# Engineering a nanobody against molybdopterin-binding protein

Target, molybdopterin-binding protein: MKVSARNKLAGTVKEVRLGAVMAIVKVQVGDNIVEAAITKDSAEDLGLKAGDQVTAMIKSTSVMIMK

Starting nanobody, numbered sequentially along the chain: EVQLVESGGGLVQPGGSLRLSCAASGRTISFFWMAWYRQAPGKGRELVAGIFPDGDADYADSVKGRFTISRDNAKNTLYLQMNSLRPEDTAVYYCVAARAAGNSDFYIFVKSLEYWGQGTLVTVSS

In silico complex, binder last:
Amino acid sequence: MKVSARNKLAGTVKEVRLGAVMAIVKVQVGDNIVEAAITKDSAEDLGLKAGDQVTAMIKSTSVMIMK
Amino acid sequence: EVQLVESGGGLVQPGGSLRLSCAASGRTISFFWMAWYRQAPGKGRELVAGIFPDGDADYADSVKGRFTISRDNAKNTLYLQMNSLRPEDTAVYYCVAARAAGNSDFYIFVKSLEYWGQGTLVTVSS
């Protein structure tokens, strides 16, 4: 079974917080913030910084729904 | 810097098959989100299929079951196998690469790090 990555969210990087081995990236998508943890090396390799125009993609199986 | 060159387009009858190739140079594509977009005459570009660095693929509903995206990292090449072609599949097909950061569930792509090929024409007509 293939996993679909249909959740494509265009936004602007609001914050990049670098830790020792990980980075927390907050992406402003409309009125919402999408927060992602990625490796520090990945964030630095891409040169991620506040103001960058980005697309966040989330696999459908990684989305939770609450009523 | 990544350069992308598409090939494999042509004229084919409805119900036929084509395999598109996209040769990448400049950098290895193993850490890129790769995709095929198409643009029919008088219409905007639309995503056809995408493939993530971990190999997971995603398809537009209109091509699901008929098209298969794949990559060969050793040859630095992206493919689109197109079966059961229909006249509405007529378009210029573009190869796209976007540098990604993330993990197996989540990816971030920076818009200024997208690379596009020049396109290959596919015409489906009897």
């Amino acid at each position: 079974m293939k996993v679909s990555a249909r959740n494509k969210l265009a936004g602007t990087v609001k914050e990049v917080r670098l830790g020792a081995v990980m980075a927390i990236v907050k992406v402003q998508v409309g009125d919402n913030i999408v927060e992602a943890a990625i490796t520090k090396d990945s964030a630095e390799d891409l040169g991620l910084k506040a103001g960058d125009q980005v697309t966040a993609m989330i696999k459908s199986t990684s989305v939770m729904i609450m009523k | 810097e990544v350069q992308l060159v598409e090939s494999g387009g042509g004229l084919v009858q409805p119900g036929g098959s084509l395999r598109l190739s996209c040769a990448a140079s400049g950098r290895t594509i193993s850490f890129f989100w790769m995709a095929w977009y198409r643009q029919a005459p008088g219409k905007g570009r639309e995503l056809v299929a995408g493939i993530f660095p971990d190999g997971d693929a995603d398809y537009a509903d209109s091509v699901k079951g008929r098209f298969t995206i794949s990559r060969d990292n050793a040859k630095n090449t992206l493919y689109l196998q197109m079966n059961s072609l229909r006249p509405e599949d007529t378009a210029v097909y573009y190869c796209v690469a976007a540098r990604a950061a993330g993990n197996s569930d989540f990816y971030i792509f920076v818009k200024s790090l997208e690379y596009w090929g020049q396109g290959t024409l596919v015409t489906v007509s009897s």

All structures and binding outcomes described here were predicted by computation, not measured.

## Variant 1

Changing the binder's arginine 99 to lysine, phenylalanine 106 to valine and lysine 111 to histidine, all in CDR3, was predicted to be beneficial. The starting nanobody had no reliable placement on the target. Now its Lys99 formed a salt bridge with target Asp45, Val106 rested against target Ala36 and Ile58, and His111 hydrogen-bonded to target Thr55 and the Gln53 backbone. No single change could be credited, and all three were carried forward in the best design so far.

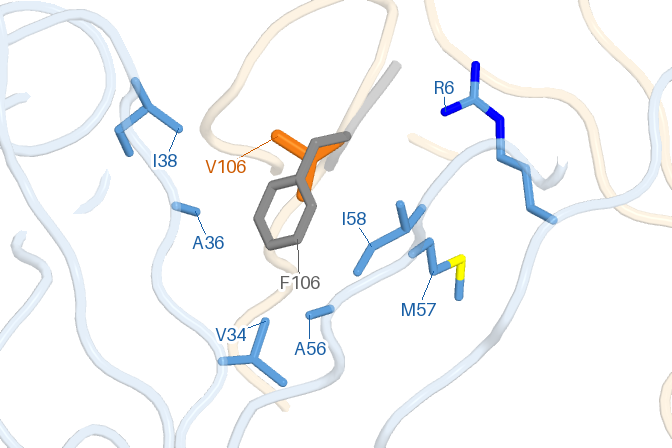
Phenylalanine 106 to valine, with the old side chain gray, the new one orange and target residues including Ala36 and Ile58 blue. In every panel, a dashed line is a polar contact in that particular model; a bond that most other predictions lack is treated as absent in the text.

## Variant 2

With lysine 99 to methionine and aspartate 105 to tyrosine, the design ranked worse and could not be placed confidently. Methionine could not keep the salt bridge to target Asp45, while tyrosine's bulk may have disturbed the hydrogen bonds from binder Asp105 to target Ser62 and the Lys59 backbone.

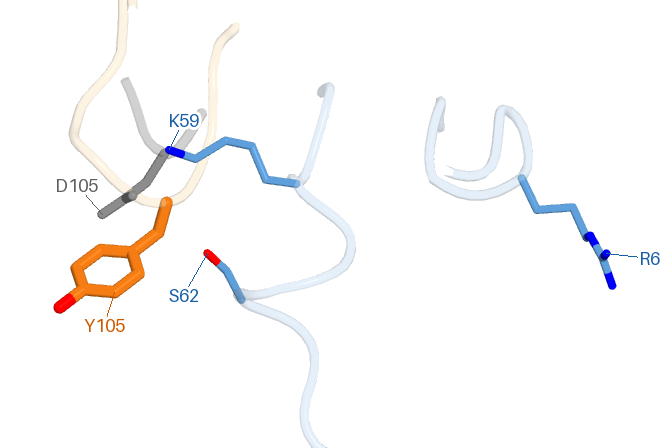
Aspartate 105 to tyrosine beside target Arg6, Lys59 and Ser62.

## Variant 3

Serine 104 to proline and valine 110 to leucine left the ranking about level. Either residue at 104 only grazed target Lys59. Binder Leu110 kept contact with target Leu46 and exchanged Val54 for Asp52, while binder Asp54 lost its salt bridge to target Lys59. Neither change was kept.

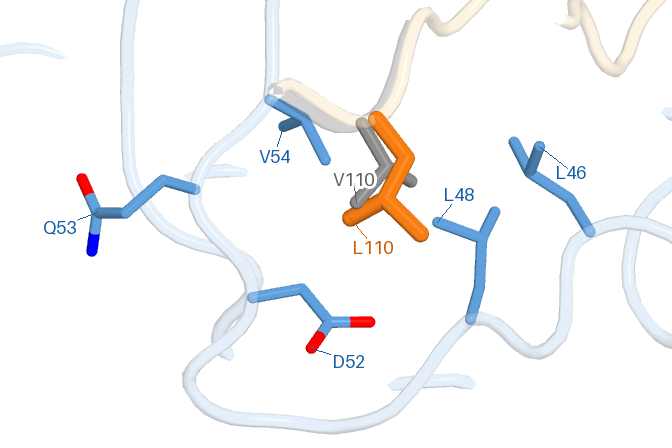
Valine 110 to leucine near target Leu46, Asp52 and Val54.

## Variant 4

Phenylalanine 52 to isoleucine in CDR2, with alanine 101 to tryptophan in CDR3, greatly underperformed in silico. No dependable complex emerged. Binder Phe52 had lain against target Met57, and Ala101 against Ser42 and Leu46 on a target helix, where there may have been too little room for an indole ring.

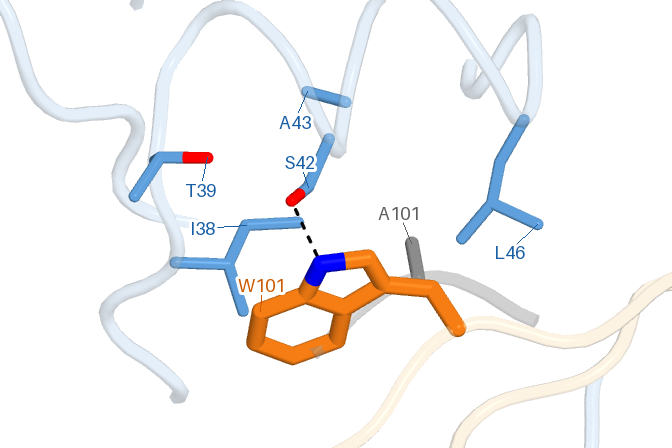
Alanine 101 to tryptophan beside target Ile38, Ser42 and Leu46.

## Variant 5

A variant combining glycine 102 to serine, valine 110 to proline and histidine 111 to proline ranked far lower, and its binding mode was uncertain. Binder His111 had paired backbone to backbone with Gln53 on a target strand. Proline lacks an amide hydrogen and restricts the backbone, so at 111 it plausibly disrupted that pairing.

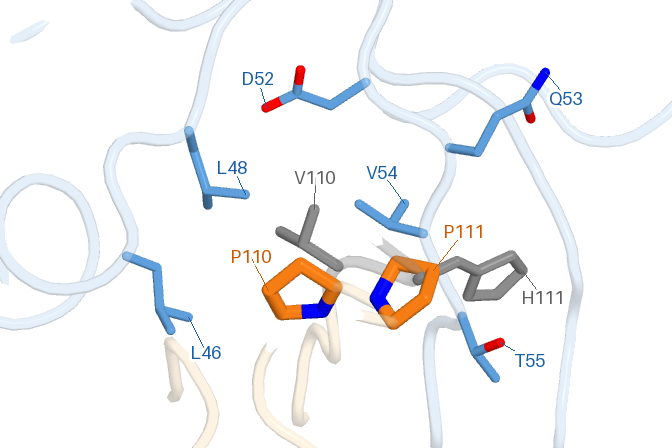
Valine 110 and histidine 111, each changed to proline, near target Leu46, Gln53 and Thr55.

## Variant 6

Aspartate 58 to glutamate, valine 110 to leucine and histidine 111 to proline were together predicted to be deleterious. The nanobody had no convincing position on the target. Glutamate retained the charge with which binder Asp58 had engaged target Lys8, and Leu110 had been tolerated in variant 3, so suspicion again fell on Pro111.

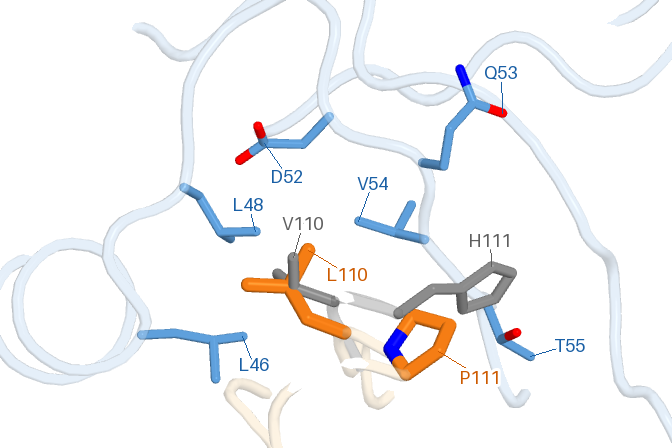
Valine 110 to leucine and histidine 111 to proline, with target Leu46, Gln53 and Val54.

## Variant 7

The design ranked far worse after alanine 101 to methionine and isoleucine 108 to alanine, with no reliable complex. Binder Ile108 had occupied a hydrophobic patch formed by target Val25, Leu48, Val54 and Ala56. Alanine probably left this underfilled, although methionine at 101 could also have crowded the target helix.

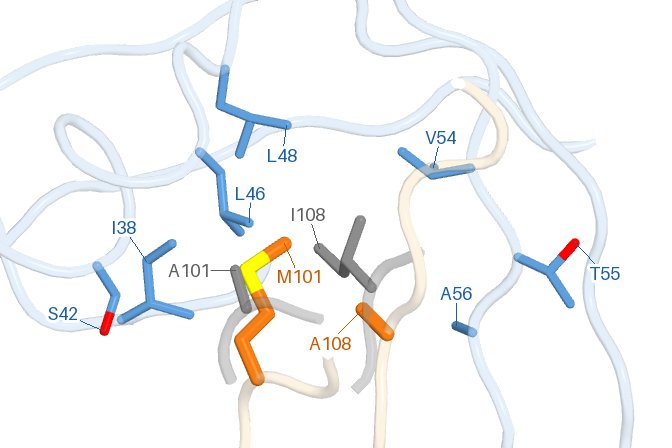
Isoleucine 108 to alanine and alanine 101 to methionine, with target Ser42, Leu48, Val54 and Ala56.

## Variant 8

Changing aspartate 58 to tyrosine, isoleucine 108 to serine and valine 110 to lysine was predicted to be strongly deleterious. Placement was again uncertain. The binder gave up a charge partner for target Lys8, and two side chains that had met nonpolar target residues, including Val54, became polar and presumably costlier to bury.

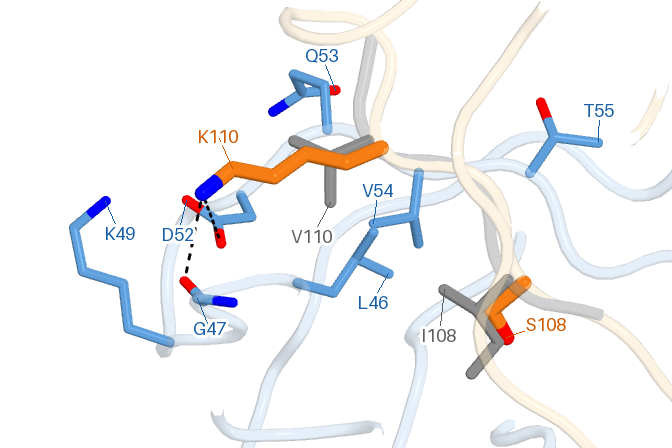
Valine 110 to lysine and isoleucine 108 to serine near target Leu46, Asp52 and Val54.

## Variant 9

Alanine 101 to glycine, glycine 102 to alanine and isoleucine 108 to arginine lowered the ranking sharply, leaving no trustworthy model. A long, charged arginine seemed ill suited to the hydrophobic patch, while glycine at 101 removed the methyl group that had met target Ser42 and Leu46.

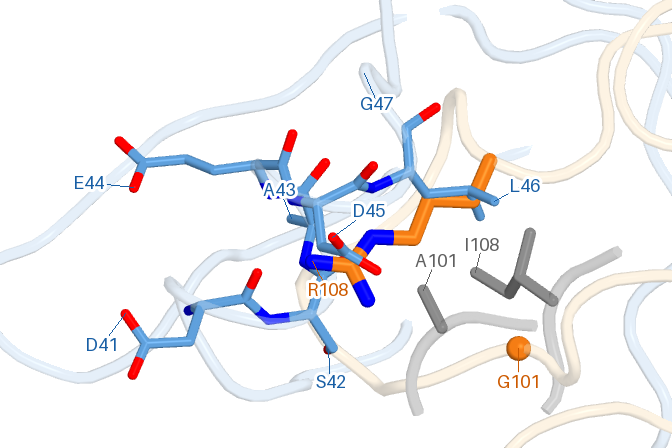
Isoleucine 108 to arginine and alanine 101 to glycine, superimposed on the earlier design's pose near target Ser42, Asp45 and Leu46.

## Variant 10

With alanine 100 to methionine, serine 104 to threonine and histidine 111 to alanine, the nanobody underperformed badly in silico and lacked a well-defined placement. Its Ala100 and Ser104 had made only marginal contact, whereas His111 had engaged target Gln53, Val54 and Thr55. Truncating that side chain was one plausible cause.

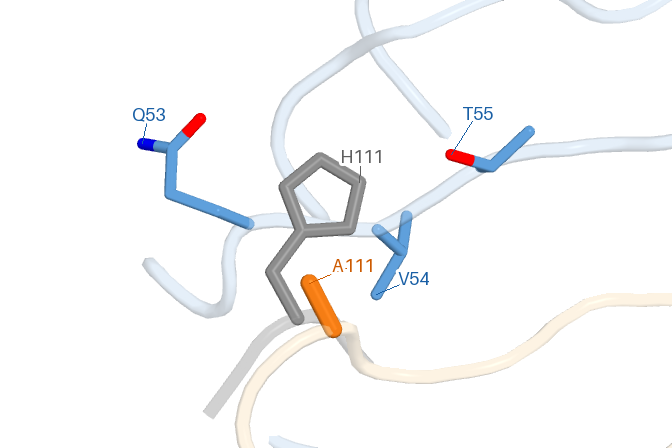
Histidine 111 to alanine beside target Gln53, Val54 and Thr55.

## Variant 11

Lysine 99 to tyrosine, tyrosine 107 to leucine and valine 110 to methionine ranked lower. The original residues had supplied, respectively, the salt bridge to target Asp45, a backbone hydrogen bond with target Met57 and packing against target Leu46 and Val54. The new complex was too uncertain to show which mattered.

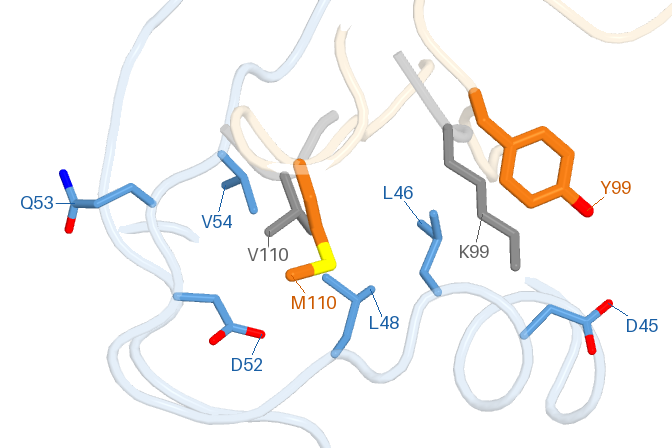
Valine 110 to methionine and lysine 99 to tyrosine near target Asp45, Leu46 and Val54.

## Variant 12

Phenylalanine 52 to methionine, lysine 99 to asparagine and alanine 100 to valine were predicted to be roughly neutral and were not retained. Binder Met52 touched target Arg6 as well as Met57, and framework Leu47 gained contact with target Lys8. Binder Asn99 lacked the salt bridge to target Asp45, suggesting that it was dispensable or offset by the added packing.

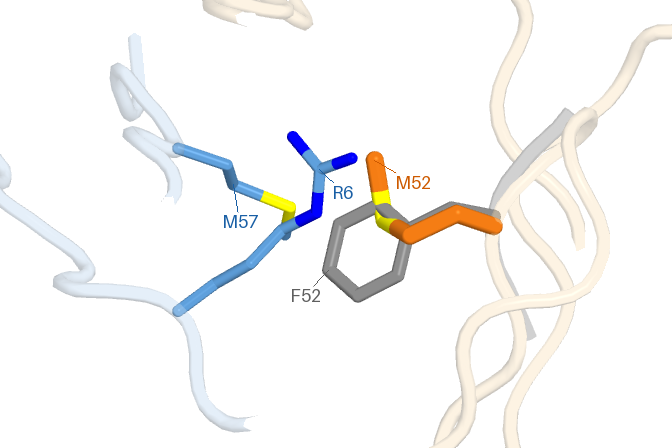
Phenylalanine 52 to methionine beside target Arg6 and Met57.

## Variant 13

The ranking scarcely moved with lysine 99 to arginine, serine 104 to alanine and histidine 111 to lysine. Binder Arg99 preserved the salt bridge, and the Ala104 backbone hydrogen-bonded to target Arg6. Binder Lys111 kept only the backbone pairing with target Gln53.

Positions 99 and 111 had returned to their starting residues, which pointed to Val106 as the main gain in variant 1, although Ala104 may have compensated here. Variant 1 remained the best design so far.

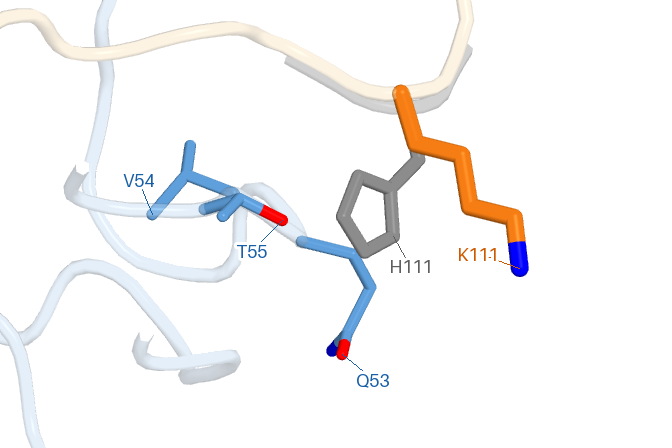
Histidine 111 to lysine with target Gln53, Val54 and Thr55.

## Variant 14

Glycine 55 to leucine, lysine 99 to phenylalanine and alanine 100 to phenylalanine ranked far worse, with no credible binding mode. Two adjacent aromatic rings may have fitted poorly near target Asp45 and Leu46. Binder Gly55 had made no consistent contact, but replacing it could have strained CDR2.

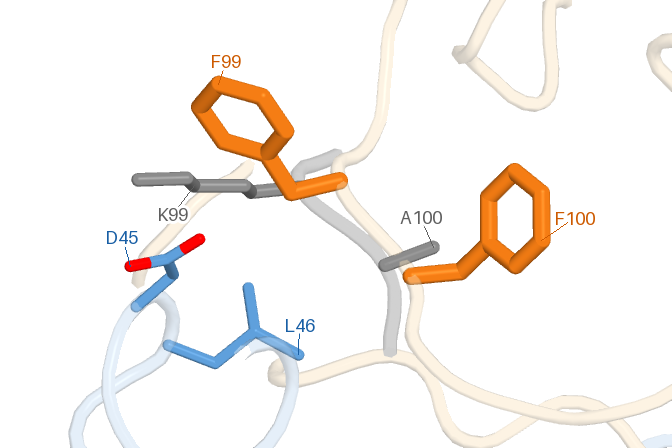
Lysine 99 and alanine 100, each changed to phenylalanine, beside target Asp45 and Leu46.

## Variant 15

After alanine 100 to valine and valine 110 to proline, the modelled interface improved, giving a new best design so far. Binder Val100 only brushed target Leu46 and Met57. Binder Pro110 kept contact with target Leu46 and reached Leu48 in place of Val54. Its nonpolar ring may have suited these leucines while stiffening the loop, though the two changes were not separated. Evidently Pro110 was not inherently harmful, despite its presence in variant 5.

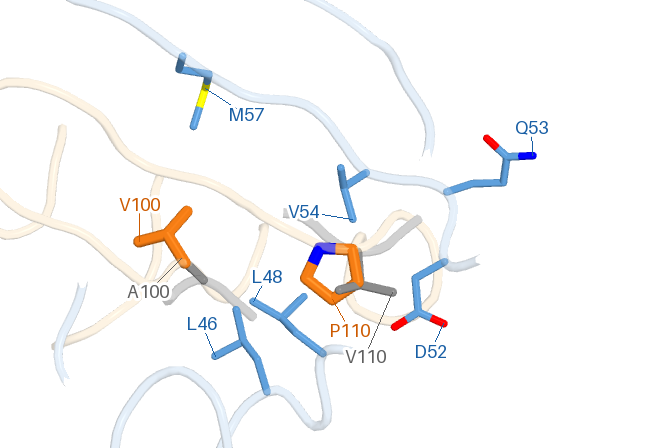
Valine 110 to proline and alanine 100 to valine near target Leu46, Leu48 and Met57.

## Variant 16

Aspartate 58 to glutamate, tyrosine 107 to valine and proline 110 to leucine made the modelled interface deteriorate sharply. The salt bridge from binder position 58 moved from target Arg6, its partner in variant 15, to Lys8. Binder Val107 kept the backbone bond with target Met57, but Leu110 touched target Asp52 instead of Leu48, and binder Leu113 lost contact with target Leu46. These modest shifts did not fully explain so large a decline.

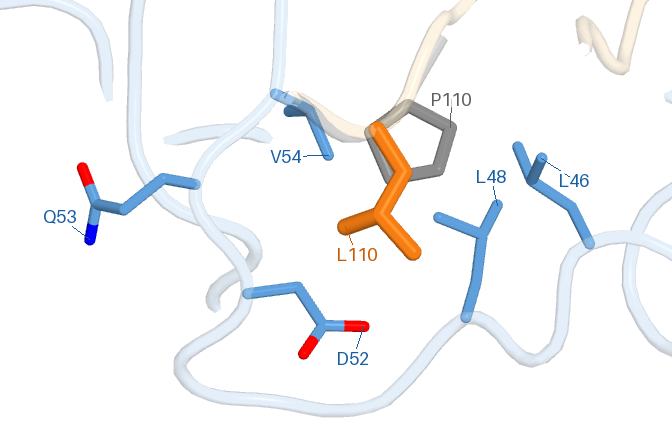
Proline 110 to leucine among target Leu46, Leu48 and Asp52.

## Variant 17

A variant carrying asparagine 103 to glycine, tyrosine 107 to valine and phenylalanine 109 to methionine ranked far lower. Binder position 103 lost its hydrogen bond to the target Ala37 backbone, position 109 no longer packed against target Thr55, and Ile108 shifted from target Val25 to Leu48. Backbone pairing survived at 107 and 109, suggesting that it was insufficient alone. Val107 was shared with variant 16, making the loss of tyrosine a suspect in both.

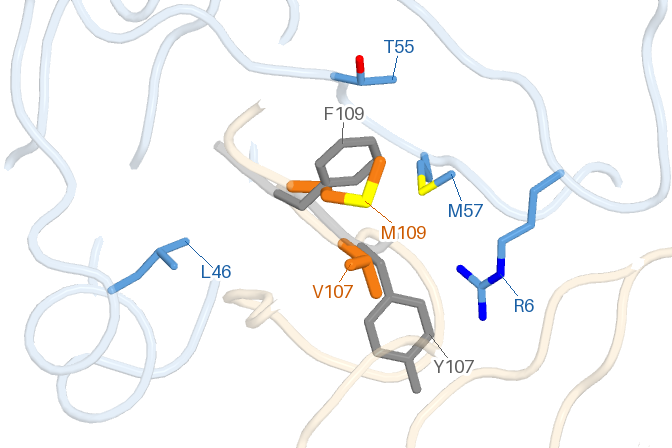
Phenylalanine 109 to methionine and tyrosine 107 to valine beside target Arg6, Thr55 and Met57.

## Variant 18

With phenylalanine 52 to tyrosine, aspartate 54 to asparagine and histidine 111 to tryptophan, the nanobody outperformed the best design so far in silico and replaced it. Binder Tyr52, with its extra hydroxyl, stayed against target Met57 while adding a hydrogen bond to Lys8 and packing against Arg6. The larger Trp111 kept histidine's contacts with target Gln53, Val54 and Thr55 and extended to Ala10. The gain came although neutral Asn54 gave up the salt bridge to target Lys59.

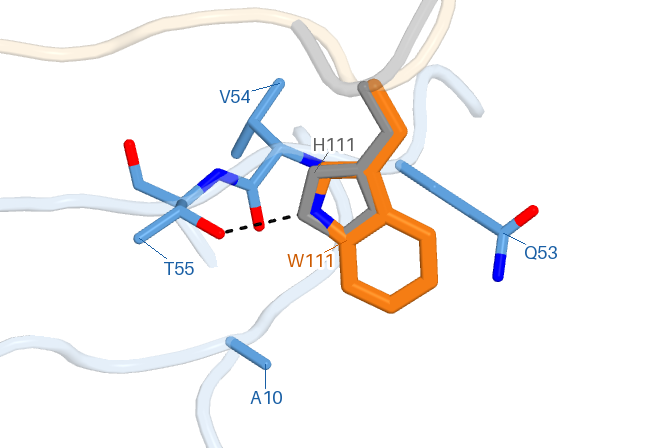
Histidine 111 to tryptophan with target Ala10, Gln53, Val54 and Thr55.

## Variant 19

Changing tyrosine 52 to phenylalanine and tryptophan 111 to histidine, with Asn54 left in place, was predicted to be strongly deleterious. The hydrogen bond to target Lys8 and the contact with target Ala10 disappeared, and binder Leu47, Asp56 and Ala57 lost packing against target Lys8, Ser4 and Met1, respectively. Tyr52 and Trp111 therefore mattered as a pair, although their individual shares remained unknown.

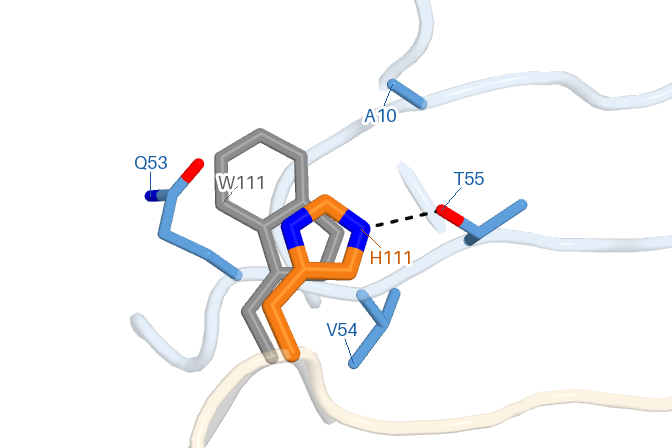
Tryptophan 111 to histidine with target Ala10, Gln53, Val54 and Thr55.

## The final design

Variant 18 was the best overall and ranked far better than the start, with a moderately confident predicted interface. It differed by Tyr52, Asn54, Lys99, Val100, Val106, Pro110 and Trp111.

Final sequence: EVQLVESGGGLVQPGGSLRLSCAASGRTISFFWMAWYRQAPGKGRELVAGIYPNGDADYADSVKGRFTISRDNAKNTLYLQMNSLRPEDTAVYYCVAAKVAGNSDVYIFPWSLEYWGQGTLVTVSS

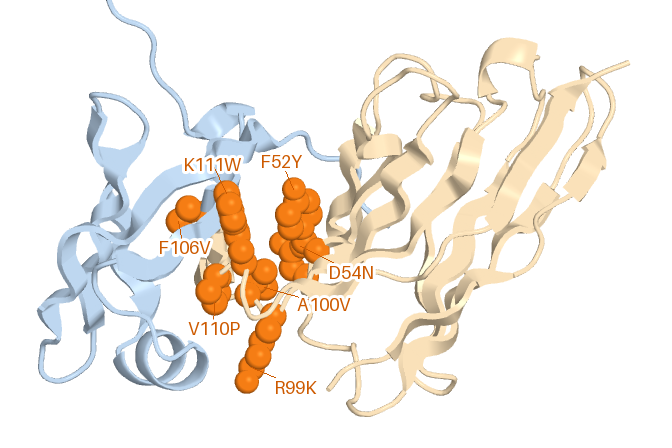
The final complex, with the target pale blue, the binder pale orange and side chains that differ from the start as orange spheres.

## What this target wants from a binder

The predictions favored a CDR3 running alongside a target strand, with binder Tyr107, Phe109 and Trp111 pairing through their backbones with target Met57, Thr55 and Gln53. The preferred pattern alternated these aromatic residues with nonpolar ones: Ile108 in the target's Val25, Val54 and Ala56 patch, and Pro110 against target Leu46 and Leu48.

Nearby, they favored a small Ala101 facing the target helix, Asp105 hydrogen-bonding to target Ser62, and probably valine over phenylalanine at 106. Lysine or arginine at 99 complemented target Asp45, though asparagine was tolerated in one combination. In CDR2, Tyr52 combined packing with hydrogen bonding, while acidic Asp56 and Asp58 matched target Arg6 and Lys8.

Because changes came in groups, the warnings were inferences. The predictions favored avoiding small or polar residues at binder position 108, bulky ones at 101, proline or alanine at 111, and the loss of the aromatic rings at 107 and 109.